Reading a nanobody interface on an archaeal AsnC/Lrp domain

The target, an archaeal transcription regulator AsnC/Lrp ligand binding domain-containing protein, had this sequence: MAYGVLLLKVEWKNLREVIKKVAELEKVVDVFPVYGEYDVVVIIEGEDYAEIATITSEVNGYRGVKRSETLVAG

The starting binder, a 120-residue nanobody numbered sequentially along its chain, had this sequence: QVQLVESGGGLVQAGGSLRLSCAASGSIFSIEGMGWYRQAPGKQREVVATSTLGEPPKYADSVKGRFTISRDNDKNTVDLQMNNLKPEDTADYYCRASIEPAPLWLRIYWGQGTQVTVSS

Folding the sequences together gives this model.
């Protein structure tokens, strides 16, 4: 099992929508807003790095997500 | 600090019915969503039904018309009424909830599971 930290930059008008949609993903453990260069932090527990990358790719396609960065623990 | 406890599982004949219930307790500011997942032996866990605030319930295609999810926000419970049960519904059923410890912060909780066995 692997843990990922996904940092999202989102459009202001979609902040609540993105947080709710991310929370629907089975492997998400936590999602919350932050102040700084990024707007949202997502904590993911996946089977391996490949699953985390798949989830990251999916989230990058959500309406309102401008960019993302993924940090993998391990 | 937050616990989800499922109940209502058991052994039932094909064509029968069961009602699952899940109660959330602890320090809860609000519950954004609750739902049911299941995992059959040798299979991946799959979503069964979800109830999210402000949205209609969603169901897996395999259970539409047979299962009904209902939520009681005052009691912080979610129920799954399962009718016309089939052997392929045999699985461990898990409650999942997205719960706000603070505004816009969603933390995911899982119950321990309740076993449903449907015999032919």
């Amino acid at each position: 099992m692997a843990y990922g930290v996904l940092l999202l930059k989102v459009e202001w008008k979609n902040l609540r929508e993105v947080i709710k949609k991310v929370a629907e993903l089975e492997k998400v453990v936590d999602v919350f807003p932050v102040y700084g260069e990024y707007d949202v932090v997502v904590i993911i527990e996946g089977e391996d790095y490949a699953e985390i990358a798949t989830i990251t790719s999916e989230v990058n396609g959500y309406r309102g997500v401008k960019r993302s960065e993924t940090l993998v623990a391990g | 600090q937050v616990q989800l406890v499922e109940s209502g599982g058991g052994l039932v004949q094909a064509g029968g019915s069961l009602r699952l219930s899940c109660a959330a307790s602890g320090s809860i500011f609000s519950i954004e969503g609750m739902g049911w997942y299941r995992q059959a032996p040798g299979k991946q866990r799959e979503v069964v039904a979800t109830s999210t605030l402000g949205e209609p319930p969603k169901y897996a295609d395999s259970v539409k018309g047979r299962f009904t999810i209902s939520r009681d926000n005052d009691k912080n419970t979610v129920d799954l009424q399962m009718n016309n049960l089939k052997p392929e519904d045999t699985a461990d059923y898990y409650c999942r909830a997205s719960i706000e410890p603070a505004p816009l912060w969603l933390r995911i909780y899982w119950g321990q599971g309740t076993q449903v066995t449907v015999s032919s």

The target site comprised a helix running through Leu15 to Glu24, a loop containing Leu25, Glu26 and Val28, and a strand from Val29 to Pro33. The binder met it with CDR3, while its CDR1 residue Glu32 paired with target Lys20 and its framework residues Tyr37, Arg45 and Trp110 gathered around target Glu26. All structures and binding effects here were computed, not measured, and could be mistaken. Each variant was built on the incumbent, the best design up to that point, and compared with it.

Trp105Arg, in CDR3, was predicted to bind worse. The tryptophan had packed against target Asp30 and Phe32 and hydrogen-bonded to Asp30. Arginine formed a salt bridge with Asp30 and still touched Phe32, but the charge pair apparently could not replace the broad aromatic ring.

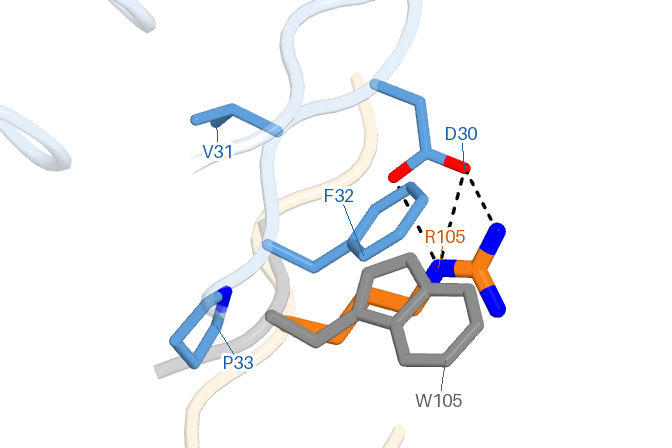
Trp105Arg beside target Asp30 and Phe32, with the old side chain gray, the new one orange and target residues blue. Here and below, any dashes link polar atoms that lie close in one sampled model; a bond that most other predictions lack is treated as absent in the text.

With Leu106Lys, also in CDR3, predicted binding was essentially unchanged, so the incumbent stayed. Leucine had rested on target Ile19 and Ala23 while its backbone hydrogen-bonded to that of Val31. Lysine kept the backbone bond and the Ala23 contact but traded Ile19 for Val31. Elsewhere, binder Glu32 lost target Lys20, and around target Glu26, binder Arg45 and Trp110 gained contacts as Tyr37 lost its own. These changes may have roughly cancelled.

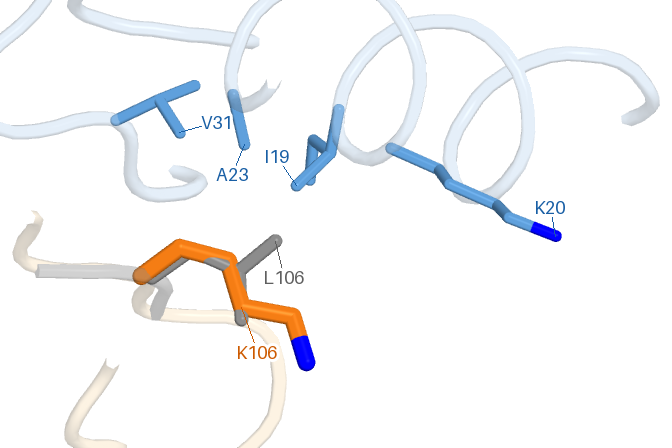
Leu106Lys near target Ile19, Ala23 and Val31.

Arg96Ala decreased predicted affinity sharply. This CDR3 arginine had hydrogen-bonded to the target backbone at Ala23 and Leu25, where the helix ends and carbonyl groups are typically free to accept such bonds. Alanine has neither the reach nor the donors, and the variant could not be placed reliably.

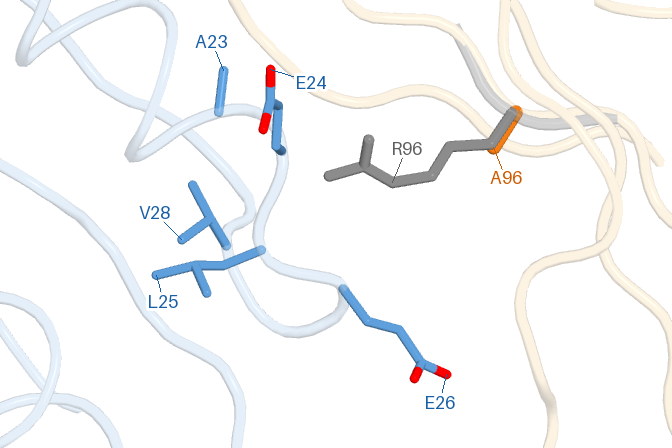
Arg96Ala overlaid on the incumbent's pose, near target Ala23 and Leu25.

Phe29Thr, in CDR1, was predicted to improve binding and became the incumbent. Neither side chain made lasting contact with the target, so the contacts did not explain the gain. An indirect effect on loop shape was one possibility.

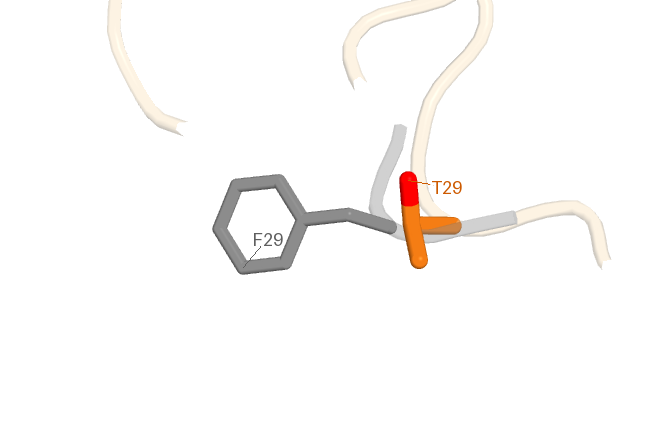
Phe29Thr, with no target residue close enough to draw.

Ser98Ala scored level with the incumbent and was not kept. Neither serine nor alanine at this CDR3 position engaged the target steadily, consistent with a hydroxyl that mattered little.

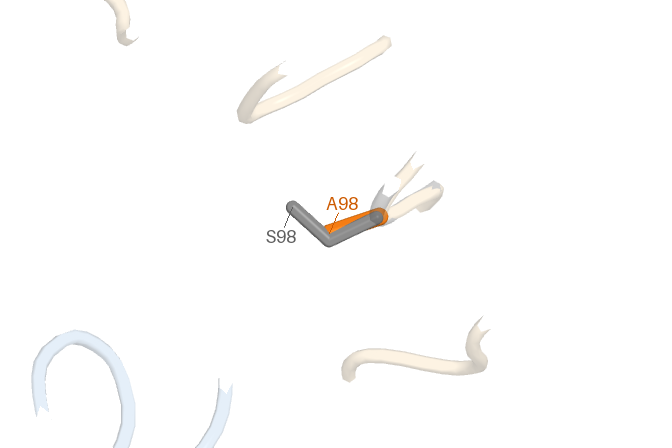
Ser98Ala, shown without any nearby target residues.

For Arg96Tyr, predicted binding was greatly reduced, and no dependable binding mode emerged. Tyrosine is large and carries a donor, but its single hydroxyl on a rigid ring probably could not reproduce arginine's bonds to both Ala23 and Leu25 of the target.

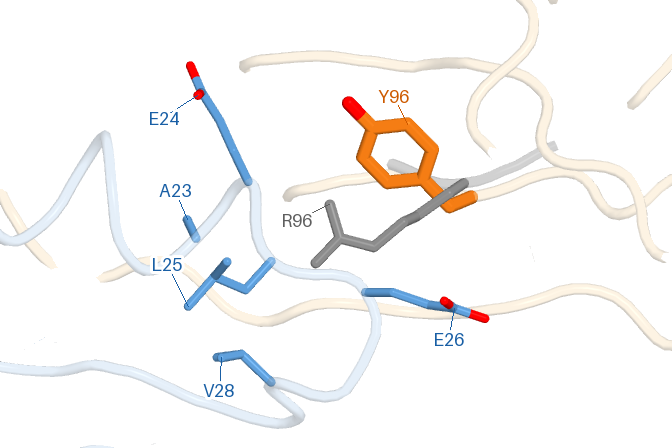
Arg96Tyr next to target Ala23, Glu24 and Leu25.

Trp105Met scored far below the incumbent. Methionine still touched target Phe32 but lost both the packing and the hydrogen bond with Asp30, and a new contact between binder Leu106 and target Val31 did not compensate. Arginine had held on to Asp30 and cost less, suggesting that this position needed a polar partner for the aspartate as well as bulk.

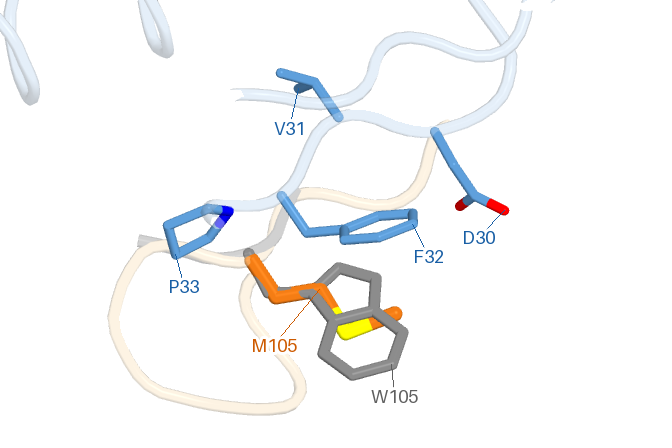
Trp105Met alongside target Asp30 and Phe32.

Leu106Asp was predicted to impair binding severely, leaving the binder's placement uncertain. It put a short, charged side chain where leucine had covered the nonpolar target residues Ile19 and Ala23. Lysine has a hydrocarbon stem that can mimic part of a leucine, whereas aspartate would probably have to bury its charge.

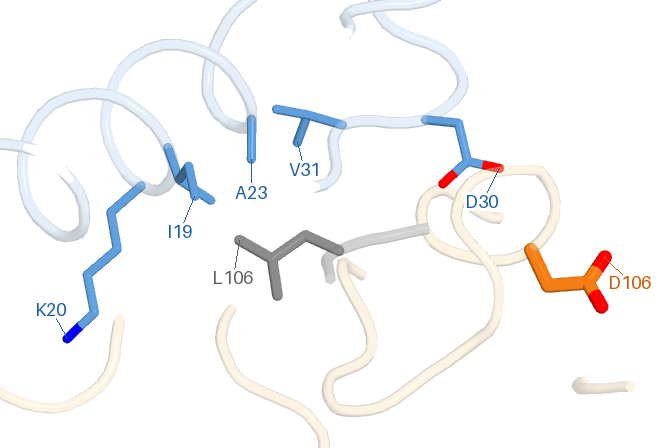
Leu106Asp superimposed on the incumbent's pose, near target Ile19, Ala23 and Val31.

Predicted affinity decreased with Arg96Lys. Lysine kept the backbone hydrogen bond to target Ala23 but lost the one to Leu25. Binder Glu32 and Tyr37 also stopped packing on target Lys20 and Glu26, respectively, although binder Glu55 no longer sat near the like charge of target Glu24. Positive charge evidently was not enough, and arginine's forked guanidinium group seemed better suited to bridging two backbone sites.

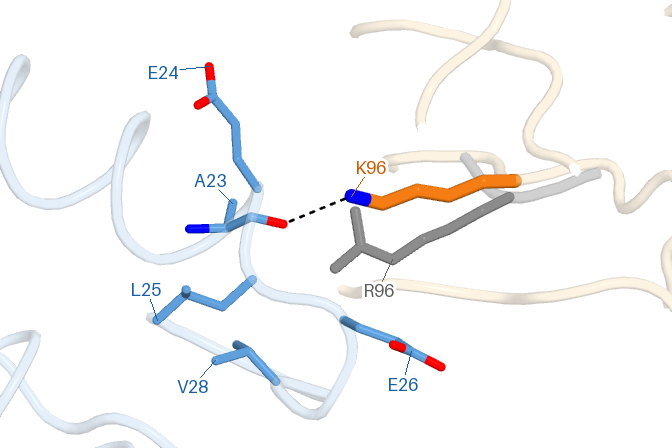
Arg96Lys facing target Ala23 and Leu25.

Trp105Ile was predicted to bind much worse. Isoleucine maintained no contact with the target, giving up both Asp30 and Phe32. Short, branched and without a side-chain donor, it offered neither the reach nor the hydrogen bond of tryptophan.

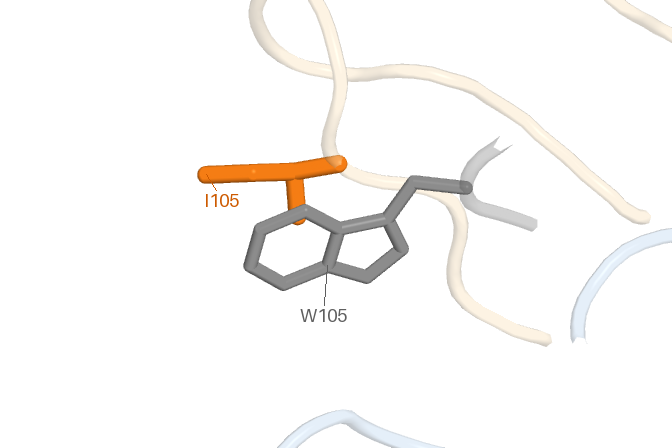
Trp105Ile with the old binder laid onto the new pose and no target residue near enough to draw.

Arg107Trp, in CDR3, caused a large decrease in predicted affinity and yielded no trustworthy arrangement of the complex. Arginine had lain against target Asp30 and formed a salt bridge with it. Tryptophan suited the neighboring position, but here it removed the countercharge and may have been too bulky.

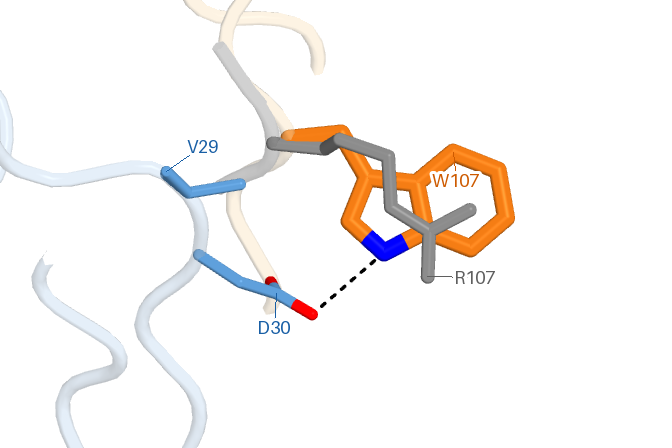
Arg107Trp beside target Val29 and Asp30.

Leu104Val, another CDR3 mutation, scored well below the incumbent, a large loss. Leucine had packed on target Arg16 and Pro33, spanning helix and strand, while the shorter valine held neither. The whole binder shifted: its Trp105 left target Asp30, its Arg45 swapped target Glu26 for Glu45, and its Glu32 approached the like-charged target Glu24. A new hydrogen bond from binder Tyr37 to the target's Glu26 backbone did not offset this. Leucine's reach seemed to help fix the loop in place.

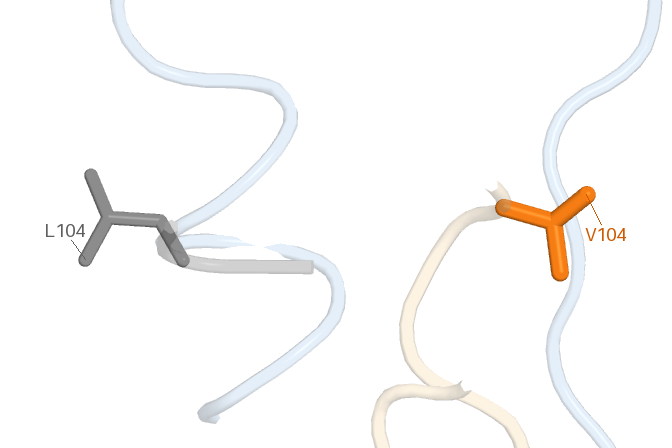
Leu104Val with the old binder superimposed on the new pose and no target residue within drawing range.

Leu106Lys, now tested with Thr29 in the binder, was predicted to bind worse. Lysine again exchanged target Ile19 for Val31, the binder's Glu32 and Tyr37 again lost their contacts, and its Trp110 again bonded to the target's Glu26 backbone. Binder Arg45 gained no packing this time, though that need not explain the difference. A mutation that looked neutral in one background could carry a cost in another.

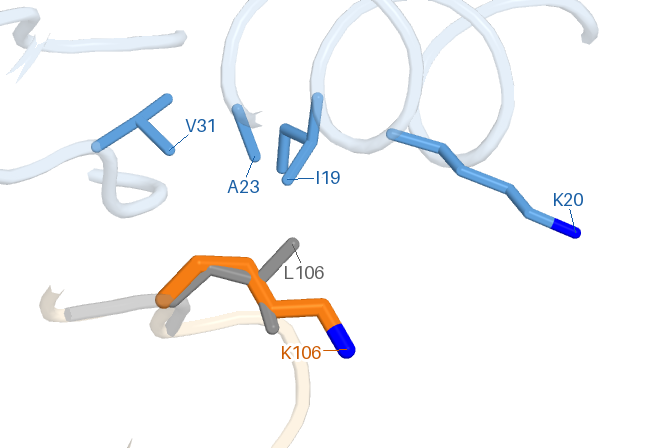
Leu106Lys in the Thr29 background, near target Ile19, Lys20, Ala23 and Val31.

With Leu104Ile, predicted binding was reduced. Isoleucine touched the same target residues as leucine, Arg16 and Pro33, so the contacts alone gave no reason. Like valine, it branches next to the backbone, which may have fitted this spot less well.

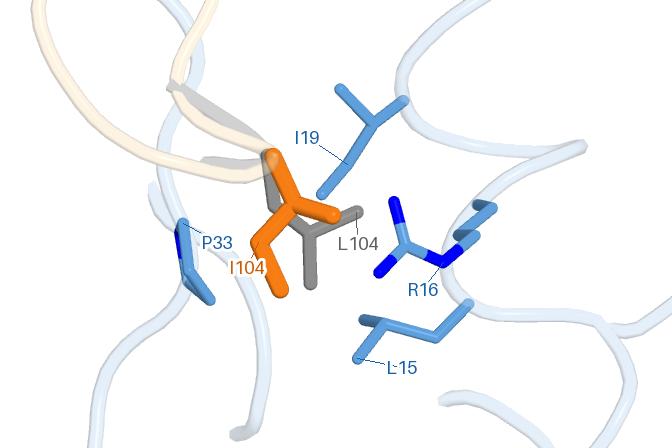
Leu104Ile among target Leu15, Arg16, Ile19 and Pro33.

Glu32Asp + Thr52Ile increased predicted affinity, and both mutations were carried forward. In CDR1, the shorter aspartate preserved the salt bridge to target Lys20 but gave up the packing against it. In CDR2, threonine had only grazed target Glu24, whereas isoleucine packed on it, plausibly against the nonpolar part of the side chain. Because the mutations came together, neither could be credited alone.

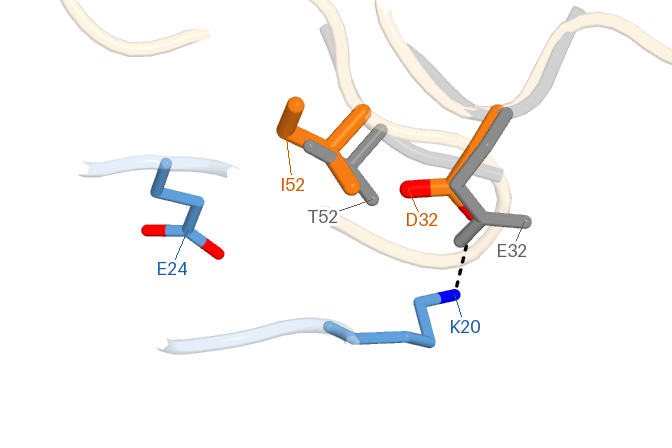
Glu32Asp + Thr52Ile opposite target Lys20 and Glu24.

Leu106Arg + Arg107Lys was predicted to impair binding heavily. Leu106, which by now covered target Lys20 as well as Ile19 and Ala23, gave way to an arginine that touched Ala23 and Val31 and kept the backbone bond. Lys107 retained the salt bridge to target Asp30 without the packing, and binder Trp105 stopped packing there too. In CDR2, Glu55 gained a salt bridge to target Lys20, but Leu53 lost its backbone hydrogen bond to that residue and Lys58 lost its salt bridge to target Glu24. The blame could not be divided between the two mutations.

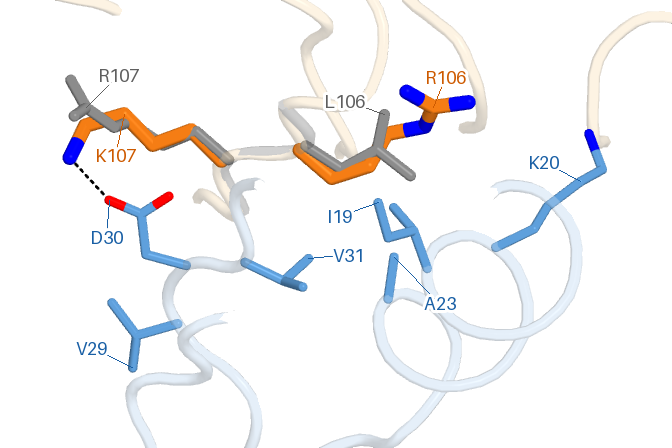
Leu106Arg + Arg107Lys near target Ile19, Lys20, Ala23, Asp30 and Val31.

Pro101Glu, in CDR3, scored above the incumbent and replaced it. Neither residue touched the target consistently, leaving the gain unexplained by contacts. Removing proline frees the backbone and glutamate adds a charge, and either might have acted indirectly.

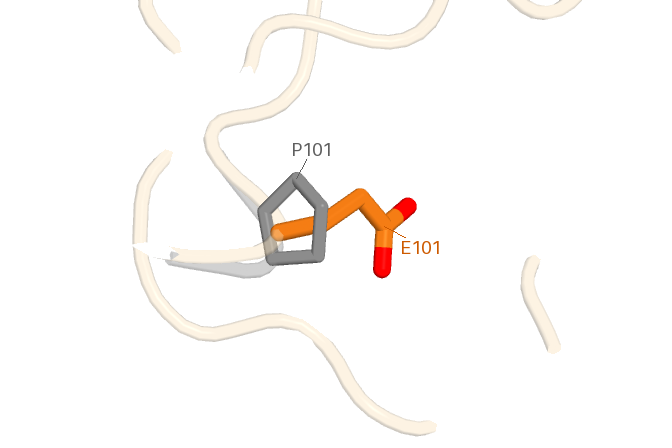
Pro101Glu, with no target residue in the immediate vicinity.

Ile52His + Arg96Glu greatly reduced predicted binding, and no credible complex was obtained. Histidine replaced the isoleucine that had packed on target Glu24, while glutamate put a negative charge where arginine had donated hydrogen bonds to the target backbone at Ala23 and Leu25. The earlier variants made position 96 the likelier cause, but the histidine was never tested alone.

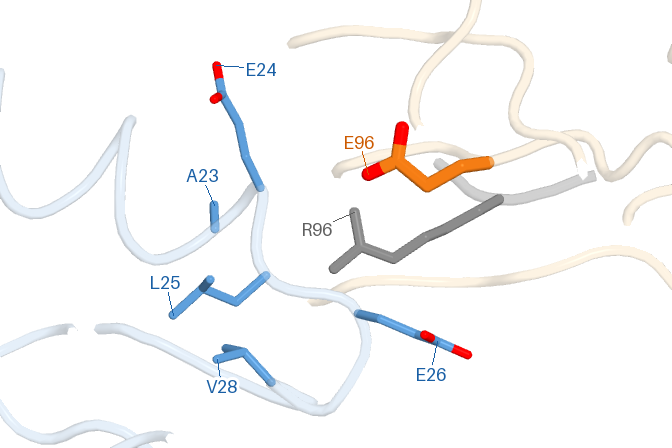
Ile52His + Arg96Glu, with the position 96 mutation shown near target Ala23, Glu24, Leu25 and Glu26.

The best design overall carried Phe29Thr + Glu32Asp + Thr52Ile + Pro101Glu. It had a confidently modelled interface and was predicted to bind far better than the starting nanobody.

Its sequence was: QVQLVESGGGLVQAGGSLRLSCAASGSITSIDGMGWYRQAPGKQREVVATSILGEPPKYADSVKGRFTISRDNDKNTVDLQMNNLKPEDTADYYCRASIEEAPLWLRIYWGQGTQVTVSS

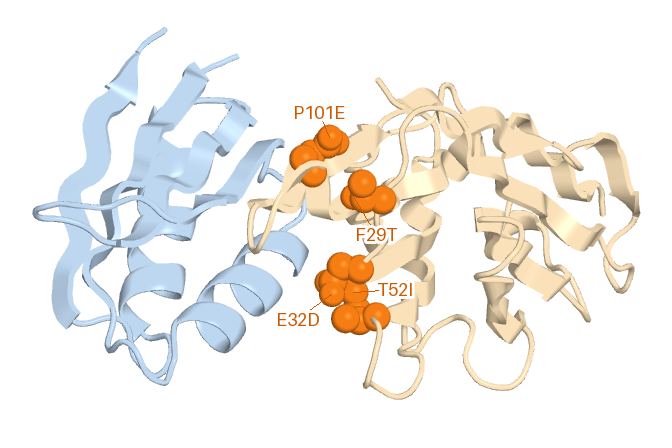
The final complex, with the target pale blue, the binder pale orange and the side chains that differ from the start as orange spheres.

The predictions favored a binder that laid CDR3 along the target strand, with Leu106 and Ile108 pairing backbone to backbone with target Val31 and Val29. They favored arginine at 96 for the target backbone at Ala23 and Leu25, leucine at 104 between target Arg16 and Pro33, and leucine at 106 over target Ile19 and Ala23. Target Asp30 was best served by an aromatic donor, Trp105, which also covered target Phe32, together with the positive charge of Arg107.

Around this core, the favored design set Asp32 against target Lys20 and both Ile52 and Lys58 against target Glu24. Its framework contacts with target Glu26, like Ile108, were never tested by mutation. The predictions argued against replacing Arg96 or Trp105, early branching at 104, charge at 106 (especially aspartate) and tryptophan at 107. Even conservative swaps in the core lowered predicted affinity, and the predicted gains came from its edges and from positions without steady target contact.